The target was a bacterial Sel1 repeat family protein.

Target sequence: MSRAFVKEDDHEREPQYRLPDPDSPYYDEAAAWALIQGADEGNSRSAELATGYRWGDPALKEHMRAILERAQAEGEDRVAQLARRFLRAAG

Starting nanobody, numbered sequentially along the chain: EVQLVESGGGLVQPGRSLTLSCAASGFKIGLLALGWYRQAPGKQRELVAAILLSSINYADSVKGRFTISRDNAKNSIYLQMNSLRPEDTALYYCAADNYFRGKEYWGQGTQVTVSS

Folding the sequences together gives this model.
């Protein structure tokens, strides 16, 4: 990761994110968390490739609202900041 | 020190109930994905129940009989197990997953044995 940005296929980035089986009933919530992780690490594209969702995807809005609310209640400012940024992009 | 510690296991007769508890220390569970897993002798570990911020999931074999819950103020996770069957016999593990930091935590397990 300290190397210059180079486009990578999904296979090379799988170990970065903990994602359940794609047909899991909680895949979308896990994907929302992976997008937060990627953005926090300055690597949003790797999270988008790993999850199959773009930053701001409307499909994840409700999960991001839940993350924002809990992060505010727990005093997790960075998580709350990133969730708000996602929600702005989602419109 | 970071730990998850399970309790509440034991030997019970079929049809009875148990409540498993899991206390977290050294970290807060409020943003974490939480779950109960079990492993019977000779089998792979399987998910029993998971509770995330907005999702709850149960293995098909326990739906309607088991209920997962969390109490963030007590930093604890619970599994209410009703109508226990011999096939529920297993070592039950509590787990917490911090998806945005890539960390996972596991307890040492508590034995549940359902037998006449």
């Amino acid at each position: 990761m300290s190397r210059a940005f180079v486009k990578e296929d999904d296979h090379e980035r799988e170990p970065q994110y903990r994602l359940p089986d794609p047909d899991s009933p909680y895949y979308d919530e896990a994907a929302a968390w992976a997008l937060i992780q990627g953005a926090d690490e300055g690597n949003s594209r790797s999270a988008e490739l790993a999850t199959g969702y773009r930053w701001g995807d409307p499909a994840l809005k409700e999960h991001m609202r839940a993350i924002l609310e809990r992060a505010q209640a727990e005093g997790e400012d960075r998580v709350a900041q990133l969730a708000r940024r996602f929600l702005r992009a989602a419109g | 020190e970071v730990q998850l510690v399970e309790s509440g296991g034991g030997l019970v007769q079929p049809g009875r109930s148990l409540t498993l508890s899991c206390a977290a220390s050294g970290f807060k569970i409020g943003l974490l994905a939480l779950g109960w897993y079990r492993q019977a002798p000779g089998k792979q570990r399987e998910l029993v129940a998971a509770i995330l911020l907005s999702s709850i999931n149960y293995a098909d074999s326990v739906k309607g009989r088991f209920t997962i819950s969390r109490d963030n103020a007590k930093n604890s996770i619970y599994l209410q197990m009703n109508s226990l069957r011999p096939e529920d016999t297993a070592l039950y593990y509590c787990a917490a997953d911090n998806y945005f930091r890539g960390k996972e935590y596991w307890g040492q397990g508590t034995q549940v044995t359902v037998s006449s």

The structures and binding outcomes described here were all computed, with no experimental measurements behind them.

## Variant 1: D97G

D97G removed a side chain in the binder's CDR3 that lay against target R18 and formed a salt bridge with it. Against the parent sequence, here the starting design, D97G lost on predicted binding and was set aside.

The variant could not be placed reliably on the target. Glycine gives up both charge and contact surface, and it frees the backbone, so the loss could not be assigned to the salt bridge alone.

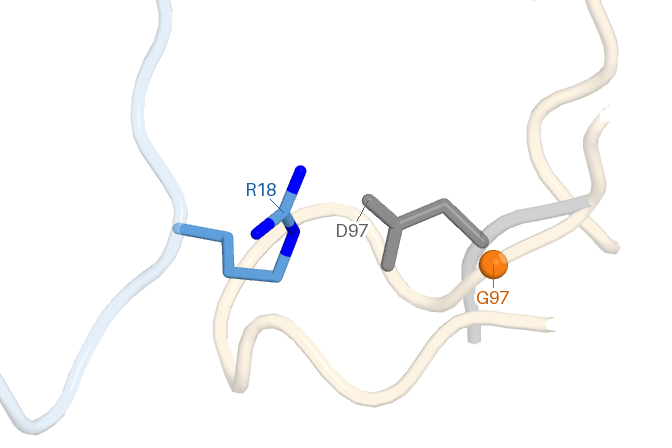
D97G laid onto the parent's pose beside target R18, with the old side chain in gray, the new residue in orange and the target in blue. These views use one predicted model apiece and draw its polar contacts as dashes; the description keeps to bonds found in a majority of the models.

## Variant 2: G30D

G30D put an acid into CDR1, where the glycine only grazed target R70 and E74. For this variant, the computed strength of binding shrank, and G30 stayed.

No dependable model of the complex emerged. Aspartate might have paired with the arginine, but repulsion from E74, or a lack of room for a side chain, may have mattered more.

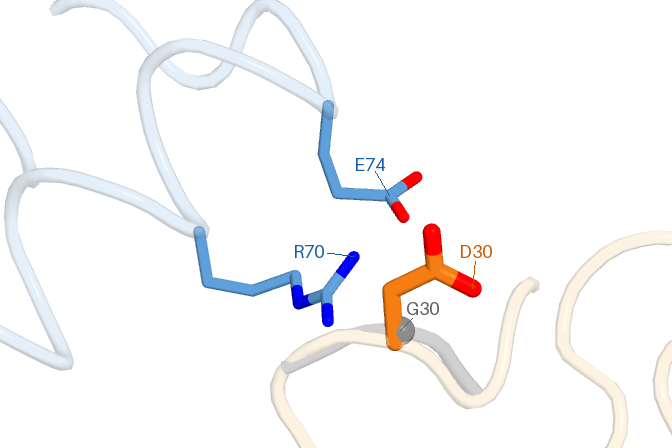
G30D laid onto the parent's pose, with target R70 and E74.

## Variant 3: L31Y/Y99V

L31Y/Y99V changed two binder loops. L31 in CDR1 sat among target W33, R70, A71 and E76, while Y99 in CDR3 rested on target A30 and W33. The pair made predicted binding weaker and was dropped.

The binding mode was uncertain. Tyrosine may have crowded the leucine's site, and valine may have left part of W33 uncovered, but the two effects could not be separated.

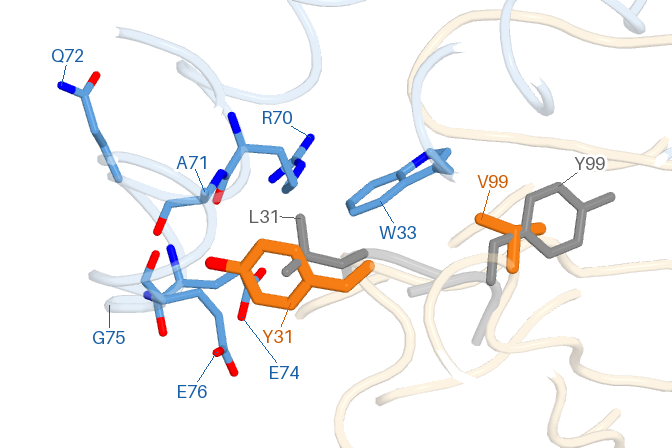
L31Y/Y99V laid onto the parent's pose, with target W33, R70, A71, E74 and E76.

## Variant 4: L52F

L52F enlarged a CDR2 residue that leaned against target Y26 and E29. It was predicted to leave the nanobody less able to bind, so L52 was retained.

The new contacts could not be read with confidence. Both side chains are hydrophobic, which pointed to shape: a rigid ring probably fitted this space less well than a branched aliphatic chain.

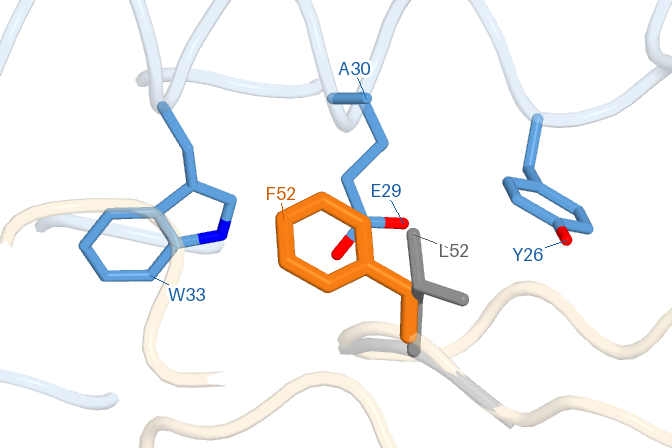
L52F laid onto the parent's pose, with target Y26, E29, A30 and W33.

## Variant 5: L31K

L31K introduced a charge where the CDR1 leucine met target W33, R70, A71 and E76. Modelled against the target, the variant showed a loss in affinity and was not kept.

It had no well-defined placement. Although E76 offered a possible partner, the lysine would probably have been partly buried near W33 and close to the positive charge of target R70, both unfavorable for an ammonium group.

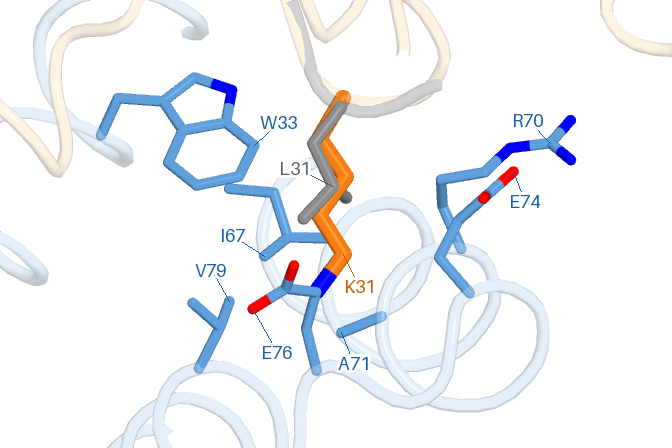
L31K laid onto the parent's pose, with target W33, I67, R70, A71, E74, E76 and V79.

## Variant 6: L53W/Y99Q

L53W/Y99Q altered CDR2 and CDR3 together. Binder L53 made a backbone hydrogen bond to target E29 and touched W33, I67 and R70, while binder Y99 covered target A30 and W33. With these substitutions, the binder's predicted hold loosened, and the parent sequence stood.

The modelled complex was too uncertain to interpret. Tryptophan may have been too large for the space between the target helices, and glutamine lacked an aromatic face to offer W33. Either could have accounted for the result.

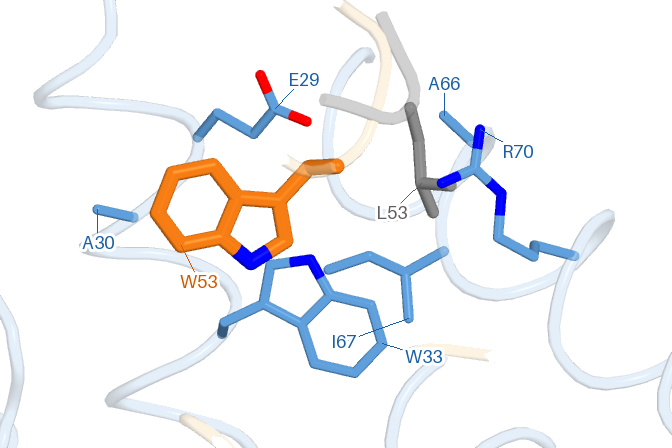
L53W with target E29, A30, W33, A66, I67 and R70.

## Variant 7: L53V

L53V shortened the same CDR2 leucine, which contacted target W33, I67 and R70 and bonded through its backbone to E29. Against the parent sequence, L53V won on predicted binding by a wide margin and became the new parent.

Valine kept the backbone bond and settled against target A66 and R70, while binder S55 gained close contact with E29. The smaller side chain probably let CDR2 seat more snugly around that glutamate, outweighing the contacts given up with W33 and I67.

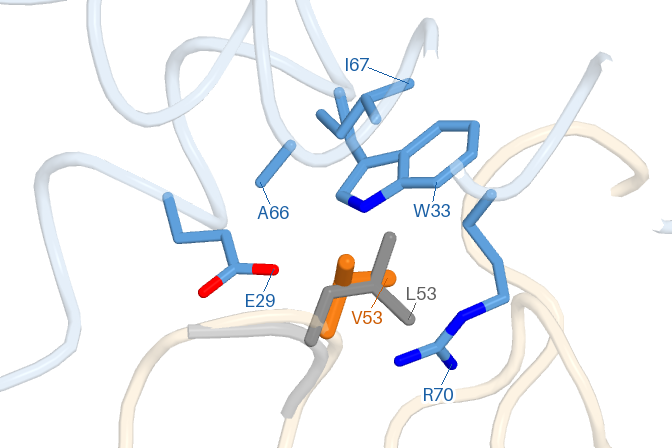
L53V with target E29, W33, A66, I67 and R70.

## Variant 8: G30N/V53P

G30N/V53P replaced two binder residues that made backbone hydrogen bonds in the new parent: G30 to target R70, and V53 to target E29. The valine also touched target A66 and R70. For this variant, the computed strength of binding shrank sharply, and neither change was carried forward.

No trustworthy arrangement was found. Proline has no amide hydrogen and restricts the backbone, so it may have disrupted the loop's bonding to E29. Asparagine could also have disturbed the close approach that glycine allowed.

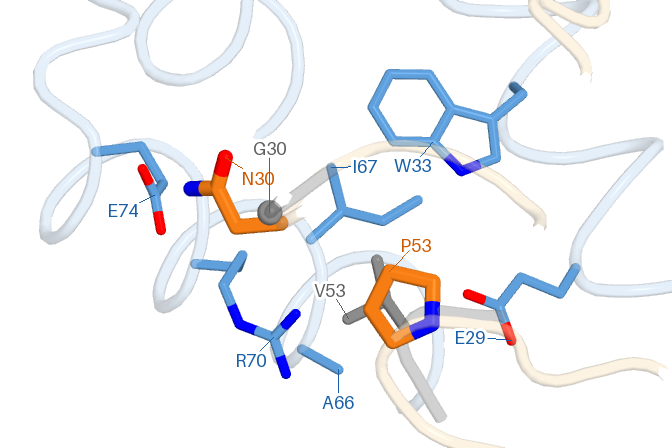
G30N/V53P laid onto the parent's pose, with target E29, W33, A66, I67, R70 and E74.

## Variant 9: E104D

E104D shortened a CDR3 acid that formed a salt bridge with target R18. It made predicted binding essentially no different, and the parent sequence kept E104.

Aspartate still reached R18, although binder G102 lost its backbone hydrogen bond to that residue. The carboxylate seemed to matter more than the length of the chain carrying it.

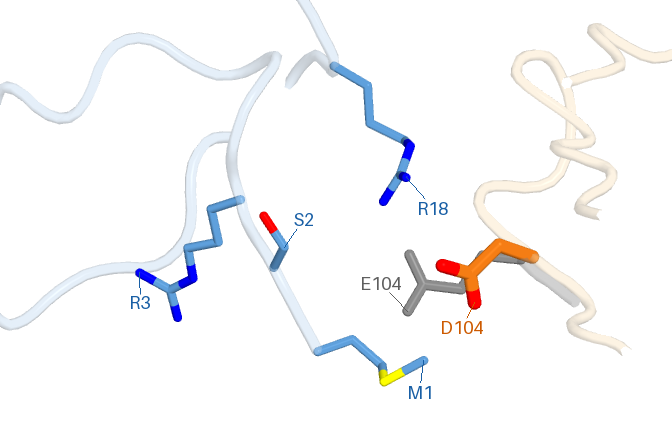
E104D with target M1, S2, R3 and R18.

## Variant 10: D97L/G102N

D97L/G102N changed two CDR3 partners of target R18: D97, which made a salt bridge, and G102, which made a backbone hydrogen bond. The variant was predicted to leave the nanobody better able to bind, and both substitutions joined L53V in the parent sequence.

L97 lay against R18, and N102 hydrogen-bonded to it. Arginine has a greasy stem as well as a charged tip, so with binder E104 available as a counter-charge, nonpolar contact may have served as well as a second acid. Glycine at 97 had offered neither. Because the substitutions came together, neither could take the credit alone.

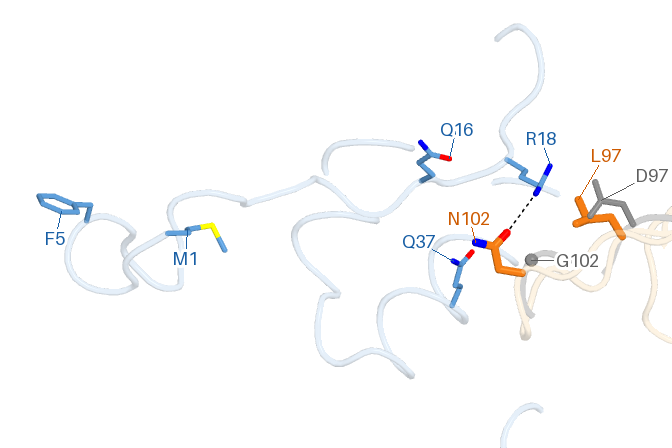
D97L/G102N with target M1, F5, Q16, R18 and Q37.

## Variant 11: N57K

N57K placed a long, positive side chain in CDR2, where asparagine rested against the target's loop residues P25 and Y26. Modelled against the target, it showed a loss in affinity and was discarded.

Lysine touched the same residues, while binder A50 lost contact with Y26. Its charge or length may have been unwelcome, but the contacts gave no clear explanation.

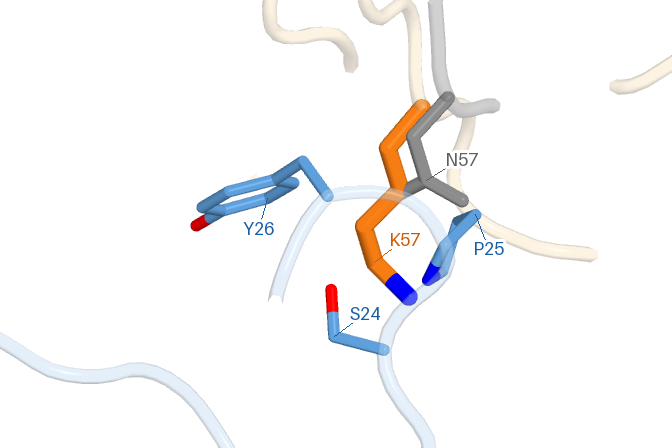
N57K with target S24, P25 and Y26.

## Variant 12: L31I

L31I moved the branch point of the CDR1 side chain lodged among target W33, R70, A71 and E76. With this substitution, the binder's predicted hold was about unchanged, and L31 remained.

Isoleucine kept all those contacts except A71. Elsewhere, binder N72 gained a hydrogen bond to target E74, and binder R101 a salt bridge to target D40, without evident net benefit. The site appeared to accept either aliphatic residue of this size.

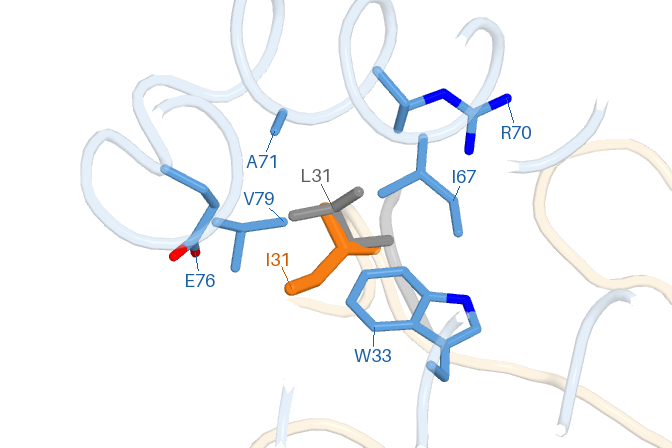
L31I with target W33, I67, R70, A71, E76 and V79.

## Variant 13: L52A

L52A trimmed the CDR2 leucine that contacted target Y26 and E29. Against the parent sequence, it lost on predicted binding and was not adopted.

Alanine only brushed E29 and no longer reached Y26. Binder A50 also lost Y26, and binder V53 exchanged target R70 for I67. Together with L52F, this suggested a space that leucine filled well, with alanine too small and phenylalanine too bulky.

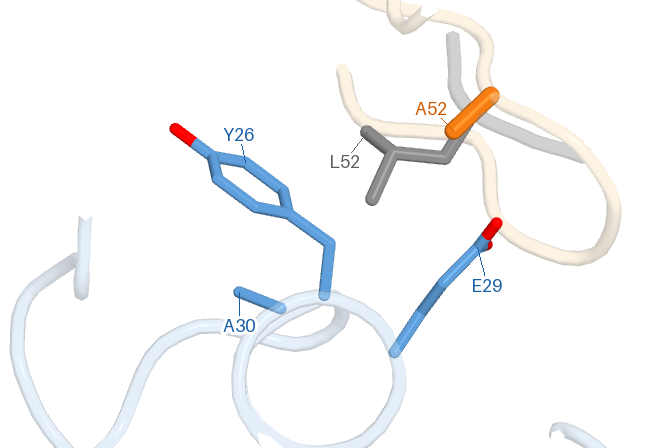
L52A with target Y26, E29 and A30.

## Variant 14: E104Y

E104Y put an aromatic ring in place of the CDR3 acid paired with target R18. For this variant, the computed strength of binding fell steeply, so E104 stayed.

The salt bridge disappeared, and tyrosine made only glancing contact with target Y17. The binder shifted on the target, and its A50 lost contact with target Y26. Since aspartate had been tolerated, a negative charge here probably anchored CDR3, perhaps especially once D97 was gone.

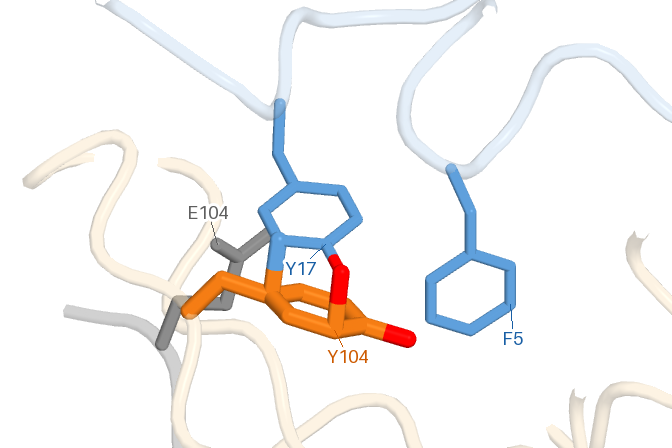
E104Y with target F5 and Y17, the parent binder laid onto the variant's pose.

## Variant 15: N57D

N57D exchanged the CDR2 amide beside target P25 and Y26 for an acid of nearly the same shape. Modelled against the target, it showed a gain in affinity and became the parent sequence.

Aspartate kept both contacts and formed no new salt bridge. Binder A50 lost target Y26, just as with N57K, so that contact could not explain their opposite outcomes. A broader electrostatic preference for negative charge was plausible, although the contacts did not establish it.

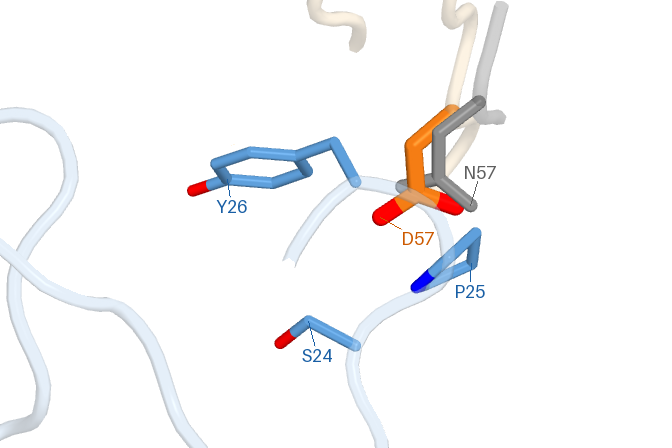
N57D with target S24, P25 and Y26.

## Variant 16: V53Y

V53Y enlarged the CDR2 valine that nestled against target A66 and R70 and bonded through its backbone to E29. With this substitution, the binder's predicted hold loosened greatly, and V53 was retained.

The variant could not be positioned with any certainty. The ring probably kept CDR2 from seating against the helices, consistent with valine's advantage over leucine and with the poorer showing of the tryptophan-containing variant.

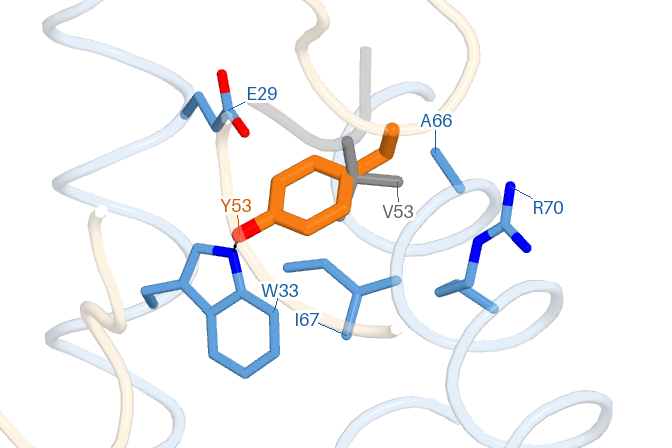
V53Y with target E29, W33, A66, I67 and R70.

## The resulting design

The best design of the series carried L53V/N57D/D97L/G102N. It was predicted to bind far better than the starting nanobody, and its interface was modelled with confidence.

Final sequence: EVQLVESGGGLVQPGRSLTLSCAASGFKIGLLALGWYRQAPGKQRELVAAILVSSIDYADSVKGRFTISRDNAKNSIYLQMNSLRPEDTALYYCAALNYFRNKEYWGQGTQVTVSS

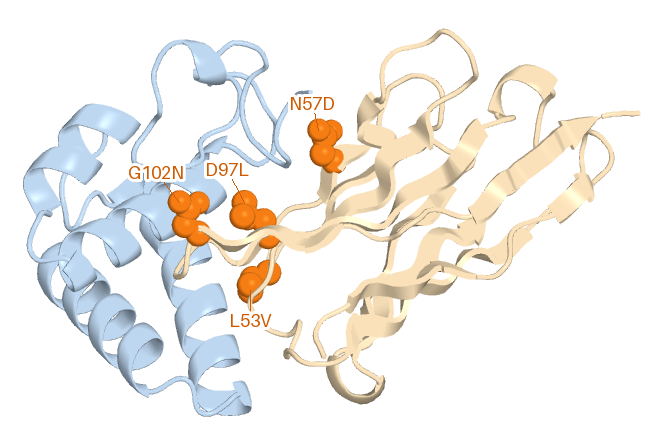
The final complex, with the target in pale blue, the binder in pale orange and the side chains that differ from the start as orange spheres.

## What the predictions favored

In CDR2, the predictions favored a close fit around target E29, which took backbone hydrogen bonds from binder V53, S54 and S55. Both serines made further hydrogen bonds to E29, and S54 also reached target H63. Compact valine at binder position 53 gave the largest gain, leucine suited position 52 beside target Y26, and aspartate was preferred at 57.

Target W33 lay at the center of a hydrophobic patch covered by binder L31, Y99 and F100, the last extending to target I36, V79 and L82, among others. Position 31 did best with leucine or isoleucine, next to a glycine at 30 whose backbone bonded to target R70. The case for the two aromatics rested mainly on their modelled contacts, since Y99 was never changed alone and F100 was never changed.

Around target R18, the favored CDR3 combined leucine at 97 and asparagine at 102, tested only as a pair, with an acid of either length at 104.

The predictions argued against aromatic bulk at binder positions 52 and 53, alanine at 52, glycine at 97, aspartate at 30 and lysine at 31 or 57. Proline at 53 was also suspect, though tried only in combination. Among single substitutions, the heaviest predicted penalties came from putting tyrosine in place of the small side chain at 53 or the acid at 104.